User: An arginine stands among acidic and hydrophobic side chains on a helical face of my target, a cyclodeaminase/cyclohydrolase domain-containing protein from Syntrophobacteraceae. How does my nanobody meet it?

Target: MQTDDAFLDALRKPRPDPGGGSAAAHGALMALCLLEKVVVLEKNRTHAARDKRGWWDGTLEELRRLEDDLKGLRTEDVAAYRRLASALKAENPDQGRDDAAEAALRVPLAIMETAAEALRTAAAVGRRCAIHLRADVAVAVEFLGSAVQAAYWIARANALLVQNPERQTRLVHIVRQGRDAGARRWRAVRRELEKDGEARRR

Starting nanobody: QVQLVESGGGLVQAGGSLRLSCAASGISVSFYIMAWYRQDPGKQRALVARIESFNLPTYDDSVKGRFTISRDNAKNTVHLQMNSLKPEDTAVYYCNAQKRGSSLQYWGQGTQVTVSS

This is the structural model for those sequences.
């Protein structure tokens, strides 16, 4: 209980970091932990009957890799903000500012991409897991989709700091396309879970 | 056991083209920041091109408009299309993979590109 509260305490302090990007990554990490629990439960359930464990083992390895990436991105969000803040104070801010703003938006873009990839994995888990575990998969799906949207706002804010208009327009477009792709995947996975749940009702 | 293996280097006349390939194993190129660096004789390695999330590229000013970085997730490869080559592009070219959210990097062994006048 107290260990889990430490991140929340850091978020509420009147300091610039950790901020929204770290919070988005943290939400995605909770989703990944739920998916890993589902996968381990399924791996243990299938142990003696048929060797479907290979698929579950590979999926667990993938989820752990995504988790490790997000832990790093949660930390890198703080570092990227600090580098941006330093660039904004520089004597010639126009040149350094645009480069720093672009560099800073790359972290939330990576969070968006990682969460969107995890959505694909969550869908595969949902199709294969026992019906009583699908609610936890659905919860993970909602956290992952929300992480895409949350990280989008941070990436967009950084893109809008770019002063060169053509560069800003290009970066805002890329960020928006990433958000739209993640949102489409989120909706598709949600529909699949809802339809399959209805088909299995007793 | 990450390995990056470059290929496609060689000797080419000025104005010509080469396509470098980087075959990755032990990682997925879709989940790493992939880049090409080059090392001019007597100098430090310098970034040539980088590709990140959502295929967002970065190019050194000296190669913009002439070089294009791309990746093929199905083949787990990264490419550098080099057009309108100049003698100044002569260097050893290295593939680089940086883990997202980390300073951890992997390097290939390099491939020589030589552009004759």
């Amino acid at each position: 209980m107290q260990t889990d509260d430490a991140f929340l305490d850091a978020l509420r302090k009147p300091r610039p970091d950790p901020g929204g990007g770290s919070a988005a990554a943290h939400g995605a990490l909770m989703a990944l932990c739920l998916l890993e629990k589902v996968v381990v439960l399924e791996k243990n359930r299938t142990h003696a009957a048929r060797d479907k464990r290979g698929w579950w083992d590979g999926t667990l390895e993938e989820l752990r890799r995504l988790e490790d990436d997000l832990k790093g991105l949660r930390t890198e969000d703080v570092a990227a903000y600090r580098r941006l803040a330093s660039a904004l104070k520089a004597e010639n801010p126009d040149q350094g500012r645009d480069d720093a703003a672009e560099a800073a938006l790359r972290v939330p873009l990576a969070i968006m991409e990682t969460a969107a990839e995890a959505l694909r994995t969550a869908a595969a888990v949902g199709r294969r897991c026992a019906i009583h575990l699908r609610a936890d998969v659905a919860v993970a799906v909602e956290f992952l989709g929300s992480a895409v949207q949350a990280a989008y706002w941070i990436a967009r804010a950084n893109a809008l700091l770019v002063q060169n208009p053509e560069r800003q327009t290009r970066l805002v477009h890329i960020v928006r396309q990433g958000r739209d792709a993640g949102a489409r995947r989120w909706r598709a996975v949600r529909r699949e879970l809802e339809k399959d749940g209805e088909a299995r009702r007793r | 056991q990450v390995q990056l293996v470059e290929s496609g280097g060689g000797l080419v006349q000025a104005g010509g083209s080469l396509r470098l390939s980087c075959a990755a194993s032990g990682i997925s190129v879709s989940f790493y920041i992939m880049a090409w660096y080059r090392q001019d004789p007597g100098k430090q390695r310098a970034l040539v091109a980088r590709i990140e999330s959502f295929n967002l590229p970065t190019y050194d000013d000296s190669v913009k408009g002439r070089f294009t970085i791309s990746r093929d997730n199905a083949k787990n490869t990264v490419h550098l299309q080099m057009n309108s080559l100049k003698p100044e592009d002569t260097a050893v070219y290295y593939c680089n993979a940086q883990k997202r959210g980390s300073s951890l990097q992997y390097w290939g062994q390099g491939t020589q590109v030589t552009v004759s006048s």

Reply: Every structure and binding change here is a computed prediction, not a measurement. Numbering runs sequentially along each chain, without an antibody scheme.

That arginine, target Arg106, forms a salt bridge with binder Glu52 in CDR2. From the same loop, Phe54 lies against target Leu109 and Met112, and Ser53 hydrogen-bonds to target Glu113. In CDR3, binder Arg100 pairs with target Asp69 and Glu113.

User: What does Ser30→Ala + Phe31→Lys do in the binder's CDR1?

Reply: This candidate is expected to be a stronger binder and becomes the working design. Position 30 only grazes the target either way. Phe31 rested against target Arg65 and Glu117; Lys31 forms a salt bridge with target Glu62, which may outweigh lying beside the positive Arg65.

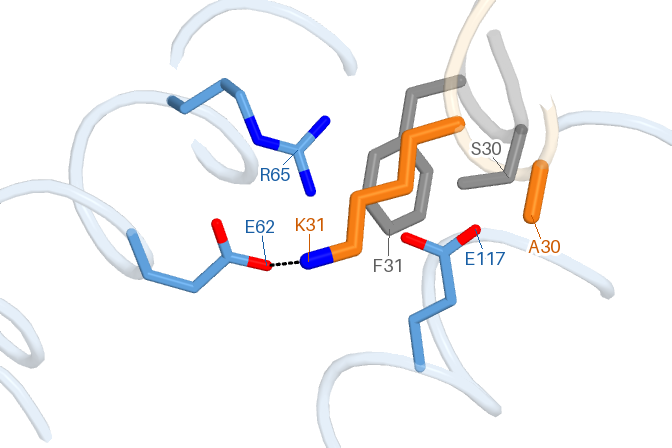
Ser30→Ala + Phe31→Lys near target Glu62, Arg65 and Glu117, with old side chains gray, new ones orange and target residues blue. In every panel, a dashed line is a polar contact in that particular model; some don't hold up in repeat predictions, and the text doesn't count them.

User: And Ser103→Arg + Leu104→Glu?

Reply: The pair is predicted to destabilize the complex greatly and is dropped. Neither original CDR3 residue holds a steady contact, and the candidate cannot be placed reliably, so contacts offer no explanation.

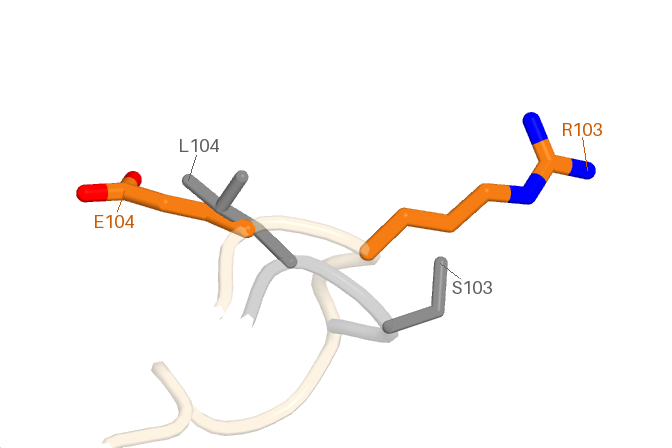
Ser103→Arg + Leu104→Glu on the earlier pose, with no target residue close enough to draw.

User: What about Phe54→Val + Gly101→Lys?

Reply: A much weaker binder is expected, with an uncertain pose. Valine may cover less of the target's Leu109 and Met112 patch, while lysine may crowd the spot where binder Gly101 skims target Gly72 and Leu73.

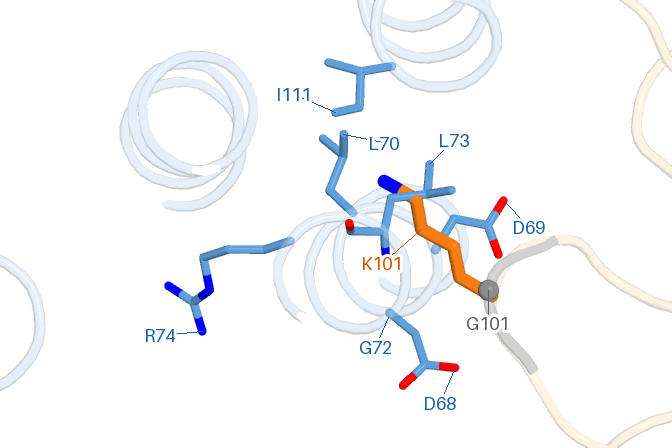
Gly101→Lys on the earlier pose, near target Asp69, Gly72 and Leu73.

User: Glu52→Asp + Arg100→Gln?

Reply: This is predicted to destabilize the complex severely, and no dependable pose emerges. The shorter aspartate may reach target Arg106 poorly, and neutral glutamine cannot replace the salt bridges from binder Arg100 to target Asp69, Glu113 and Glu117. Either could be responsible.

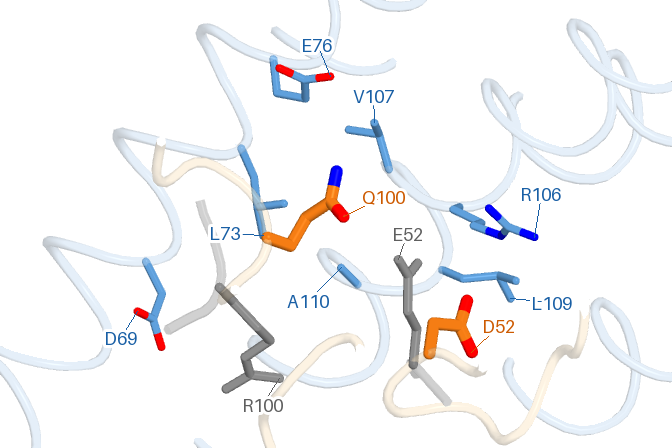
Glu52→Asp + Arg100→Gln near target Asp69, Arg106 and Ala110.

User: How does Ser103→Arg fare alone?

Reply: It is expected to give a far weaker binder. The serine has no lasting target contact and the new pose is unresolved, so the cause is unclear.

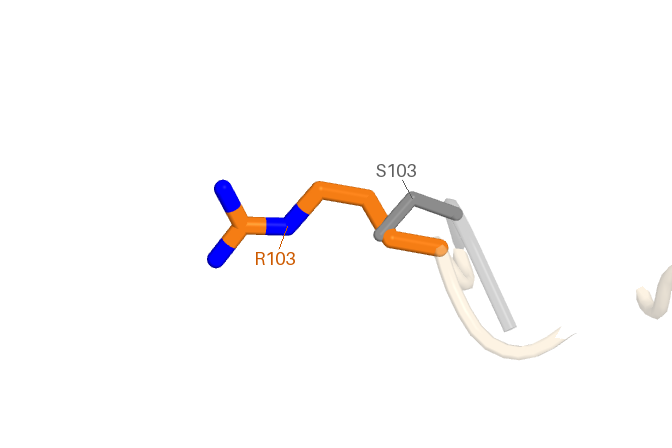
Ser103→Arg on the earlier pose, with no target residue in drawing range.

User: What of Glu52→His + Ser53→His + Leu56→Glu + Pro57→Leu?

Reply: Together they are predicted to destabilize the complex, so the working design stands. Binder Glu52, Leu56 and Pro57 all engaged target Arg106, and Ser53 hydrogen-bonded to target Glu113. Losing the Glu52 salt bridge is a plausible cost, though there is no trustworthy pose to check.

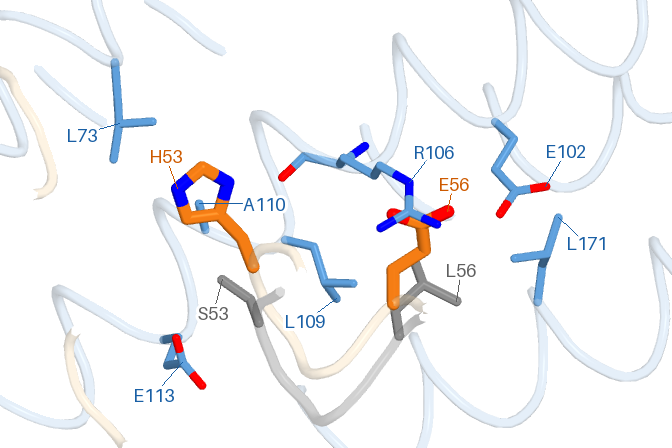
Leu56→Glu and Ser53→His on the earlier pose, near target Arg106, Leu109 and Glu113.

User: And Lys31→Thr + Asn55→Asp + Lys99→Ser + Ser103→Arg?

Reply: This set is predicted to stabilize the complex, and all four substitutions enter the working design. Thr31 rests on target Glu117, shedding both the Glu62 salt bridge and the like-charge approach to Arg65. Binder Ser99 gives up lysine's bridges to target Asp68 and Asp69, while binder positions 55 and 103 still lack steady contacts. No single substitution earns the credit, and Arg103, unfavorable alone, is tolerated in this company.

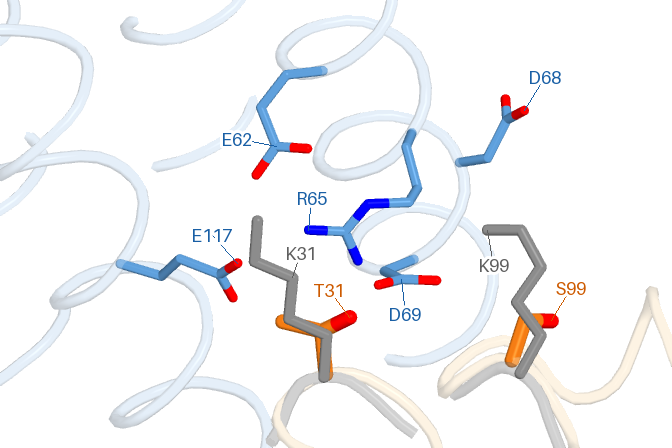
Lys31→Thr and Lys99→Ser near target Glu62, Arg65, Asp68, Asp69 and Glu117.

User: Gln105→Asp, in CDR3?

Reply: The candidate is expected to be a weaker binder and is set aside. Neither residue steadily touches the target, and binder Phe54 and Arg71 actually gain polar contacts with target Glu113, so the contacts leave this unexplained.

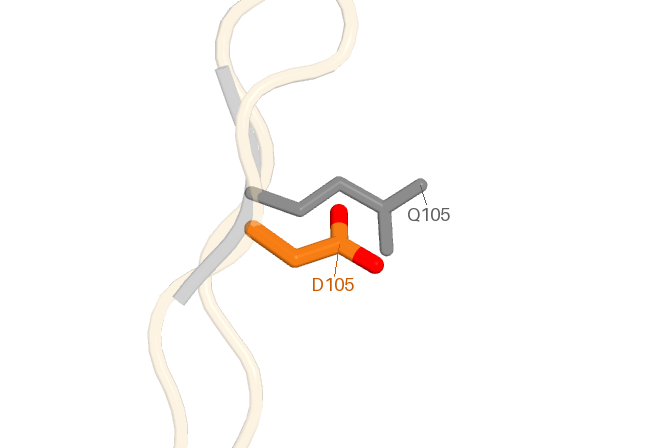
Gln105→Asp, with no target residue near enough to show.

User: What happens with Leu56→Phe + Gly101→Asn?

Reply: They are predicted to destabilize the complex. Phe56 leaves target Arg106 for Ile174 and Gln177, and binder positions 56 to 58 lose their hydrogen bonds to that arginine. Asn101 presses against target Gly72, which glycine only brushed, so crowding may contribute.

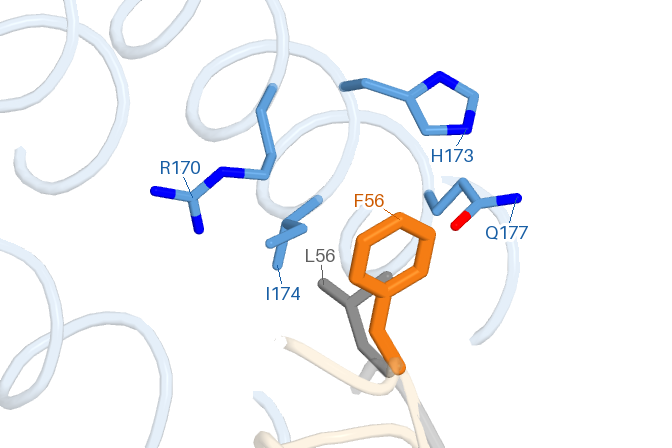
Leu56→Phe near target Ile174 and Gln177, with the old binder laid onto the new pose.

User: Ser53→Val + Phe54→Ile + Leu56→Asn + Thr58→Ser?

Reply: A weaker binder is expected, in a different pose. These CDR2 positions abandon target Arg106, Leu109 and Glu113, and the loop settles around target Glu76, Ala79, Ala80 and Arg83. The lost hydroxyl at 53 and ring at 54 may have helped locate it.

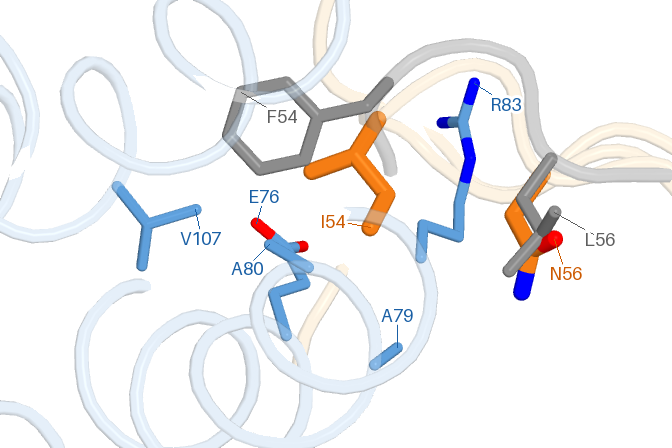
Phe54→Ile and Leu56→Asn near target Glu76, Ala79, Ala80 and Arg83, with the old binder laid onto the new pose.

User: What does Pro57→Ile do?

Reply: It is predicted to stabilize the complex greatly and joins the working design. Ile57 has no steady target contact, and the hydrogen bonds from binder positions 56 to 58 to target Arg106 disappear. Binder Leu56 shifts onto target Leu109, and binder Arg100 gains contact with target Ala110. Removing proline's backbone constraint may let the loop settle better on the hydrophobic surface.

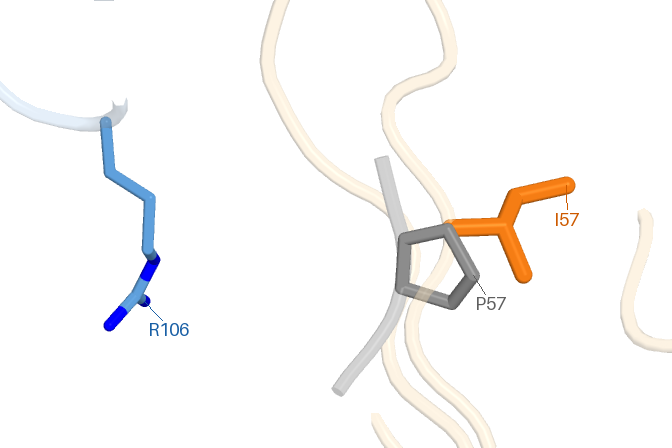
Pro57→Ile beside target Arg106.

User: And Thr31→Arg + Ser53→Gly + Leu56→Arg + Ser102→Tyr?

Reply: This candidate is expected to be a much weaker binder. Arg31 gains salt bridges to target Glu62 and Glu117, and Arg56 to target Glu102, but both also approach target arginines. Tyr102 reaches target Glu76, Gly53 loses the hydrogen bond to target Glu113, and binder Phe54 slips off target Met112. The repulsion and losses may outweigh the new bridges.

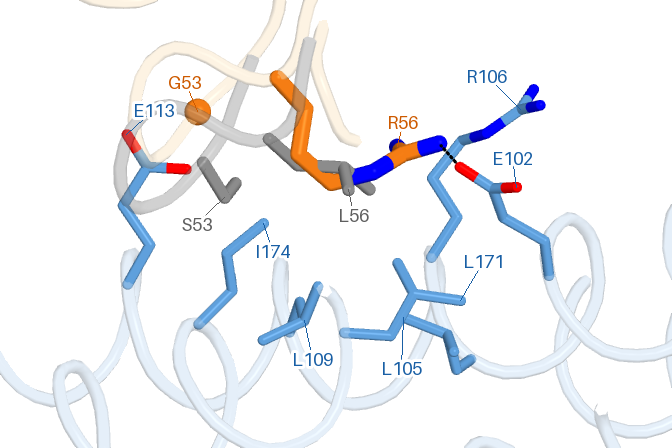
Leu56→Arg and Ser53→Gly near target Glu102, Arg106, Leu109 and Glu113.

User: Gly101→Asp by itself?

Reply: It is predicted to destabilize the complex sharply. Aspartate presses on target Gly72 where glycine made only glancing contact, and binder Thr31 parts from target Glu117. Space seems tight, and the nearby target Asp69 may add repulsion.

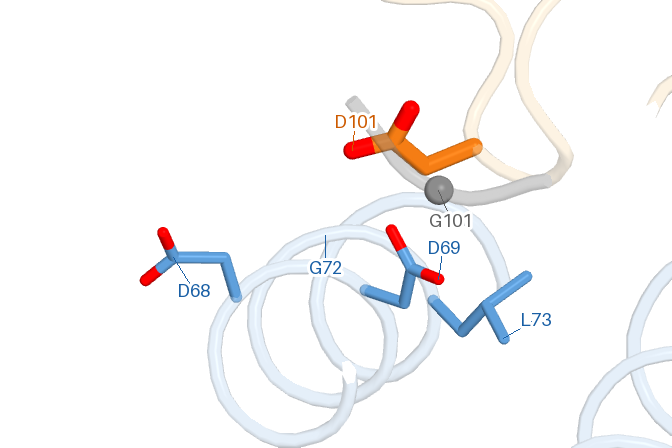
Gly101→Asp near target Asp68, Asp69, Gly72 and Leu73.

User: How about Thr31→Ile + Gly101→Ser?

Reply: A far weaker binder is expected here too. Ile31 keeps threonine's contact with target Glu117, while Ser101 pushes up against target Asp69 and Gly72. That suggests even a small, neutral side chain is too much at 101, although the isoleucine could share the blame.

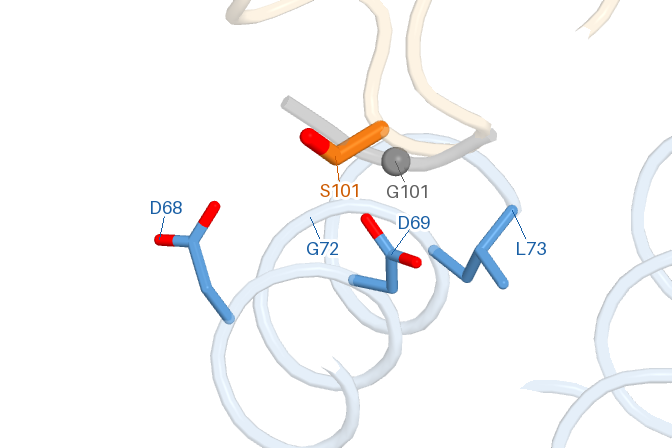
Gly101→Ser near target Asp68, Asp69, Gly72 and Leu73.

User: Phe54→Ile + Asp55→Asn?

Reply: The pair is predicted to destabilize the complex greatly. Phe54 spanned target Leu109, Met112, Glu113 and Gly178, whereas Ile54 holds none of them, and binder Ser53 loses packing too. Position 55 grazes target Ile174 either way, making the missing ring the likelier cause.

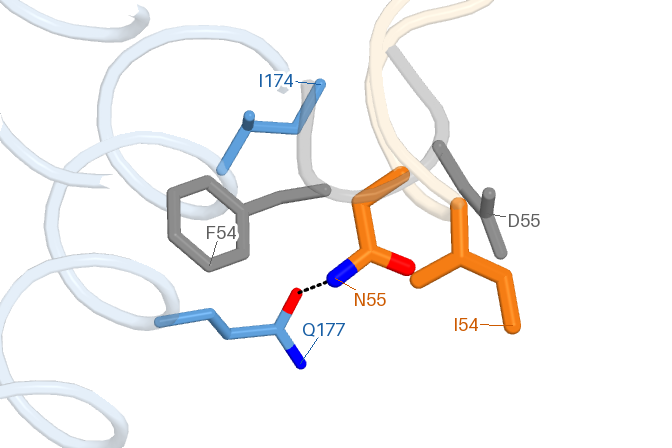
Phe54→Ile + Asp55→Asn near target Ile174 and Gln177, with the old binder laid onto the new pose.

User: Which design comes out best?

Reply: The working design that took on Pro57→Ile is expected to be a much stronger binder than the start, and its modelled interface is confident. It carries Ser30→Ala + Phe31→Thr + Asn55→Asp + Pro57→Ile + Lys99→Ser + Ser103→Arg.

Final sequence: QVQLVESGGGLVQAGGSLRLSCAASGISVATYIMAWYRQDPGKQRALVARIESFDLITYDDSVKGRFTISRDNAKNTVHLQMNSLKPEDTAVYYCNAQSRGSRLQYWGQGTQVTVSS

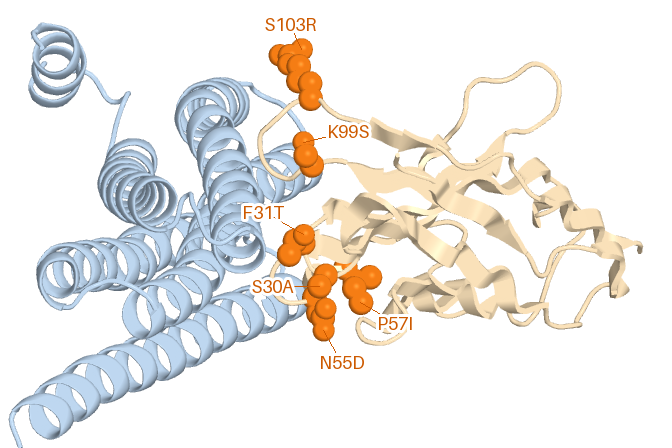
The final complex, with the target pale blue, the binder pale orange and side chains that differ from the start as orange spheres.

User: So what does this target want from a binder?

Reply: The predictions favor a hydrophobic CDR2 patch flanked by matched polar groups. Aromatic Phe54 covers target Leu109 and Met112, with aliphatic Leu56 alongside. Acidic Glu52 meets target Arg106, the Ser53 hydroxyl suits target Glu113, and the long, positive Arg100 gathers target Asp69, Glu113 and Glu117. These binder positions change only in combinations, so their individual importance is inferred, as is the fit of neutral Thr31 against target Glu117.

Single substitutions give clearer evidence, favoring isoleucine over proline at binder position 57 and glycine over aspartate at 101. The predictions argue against adding a side chain at 101, trading the ring at 54 for a branched aliphatic group, or pursuing extra salt bridges with arginines that land beside the target's own.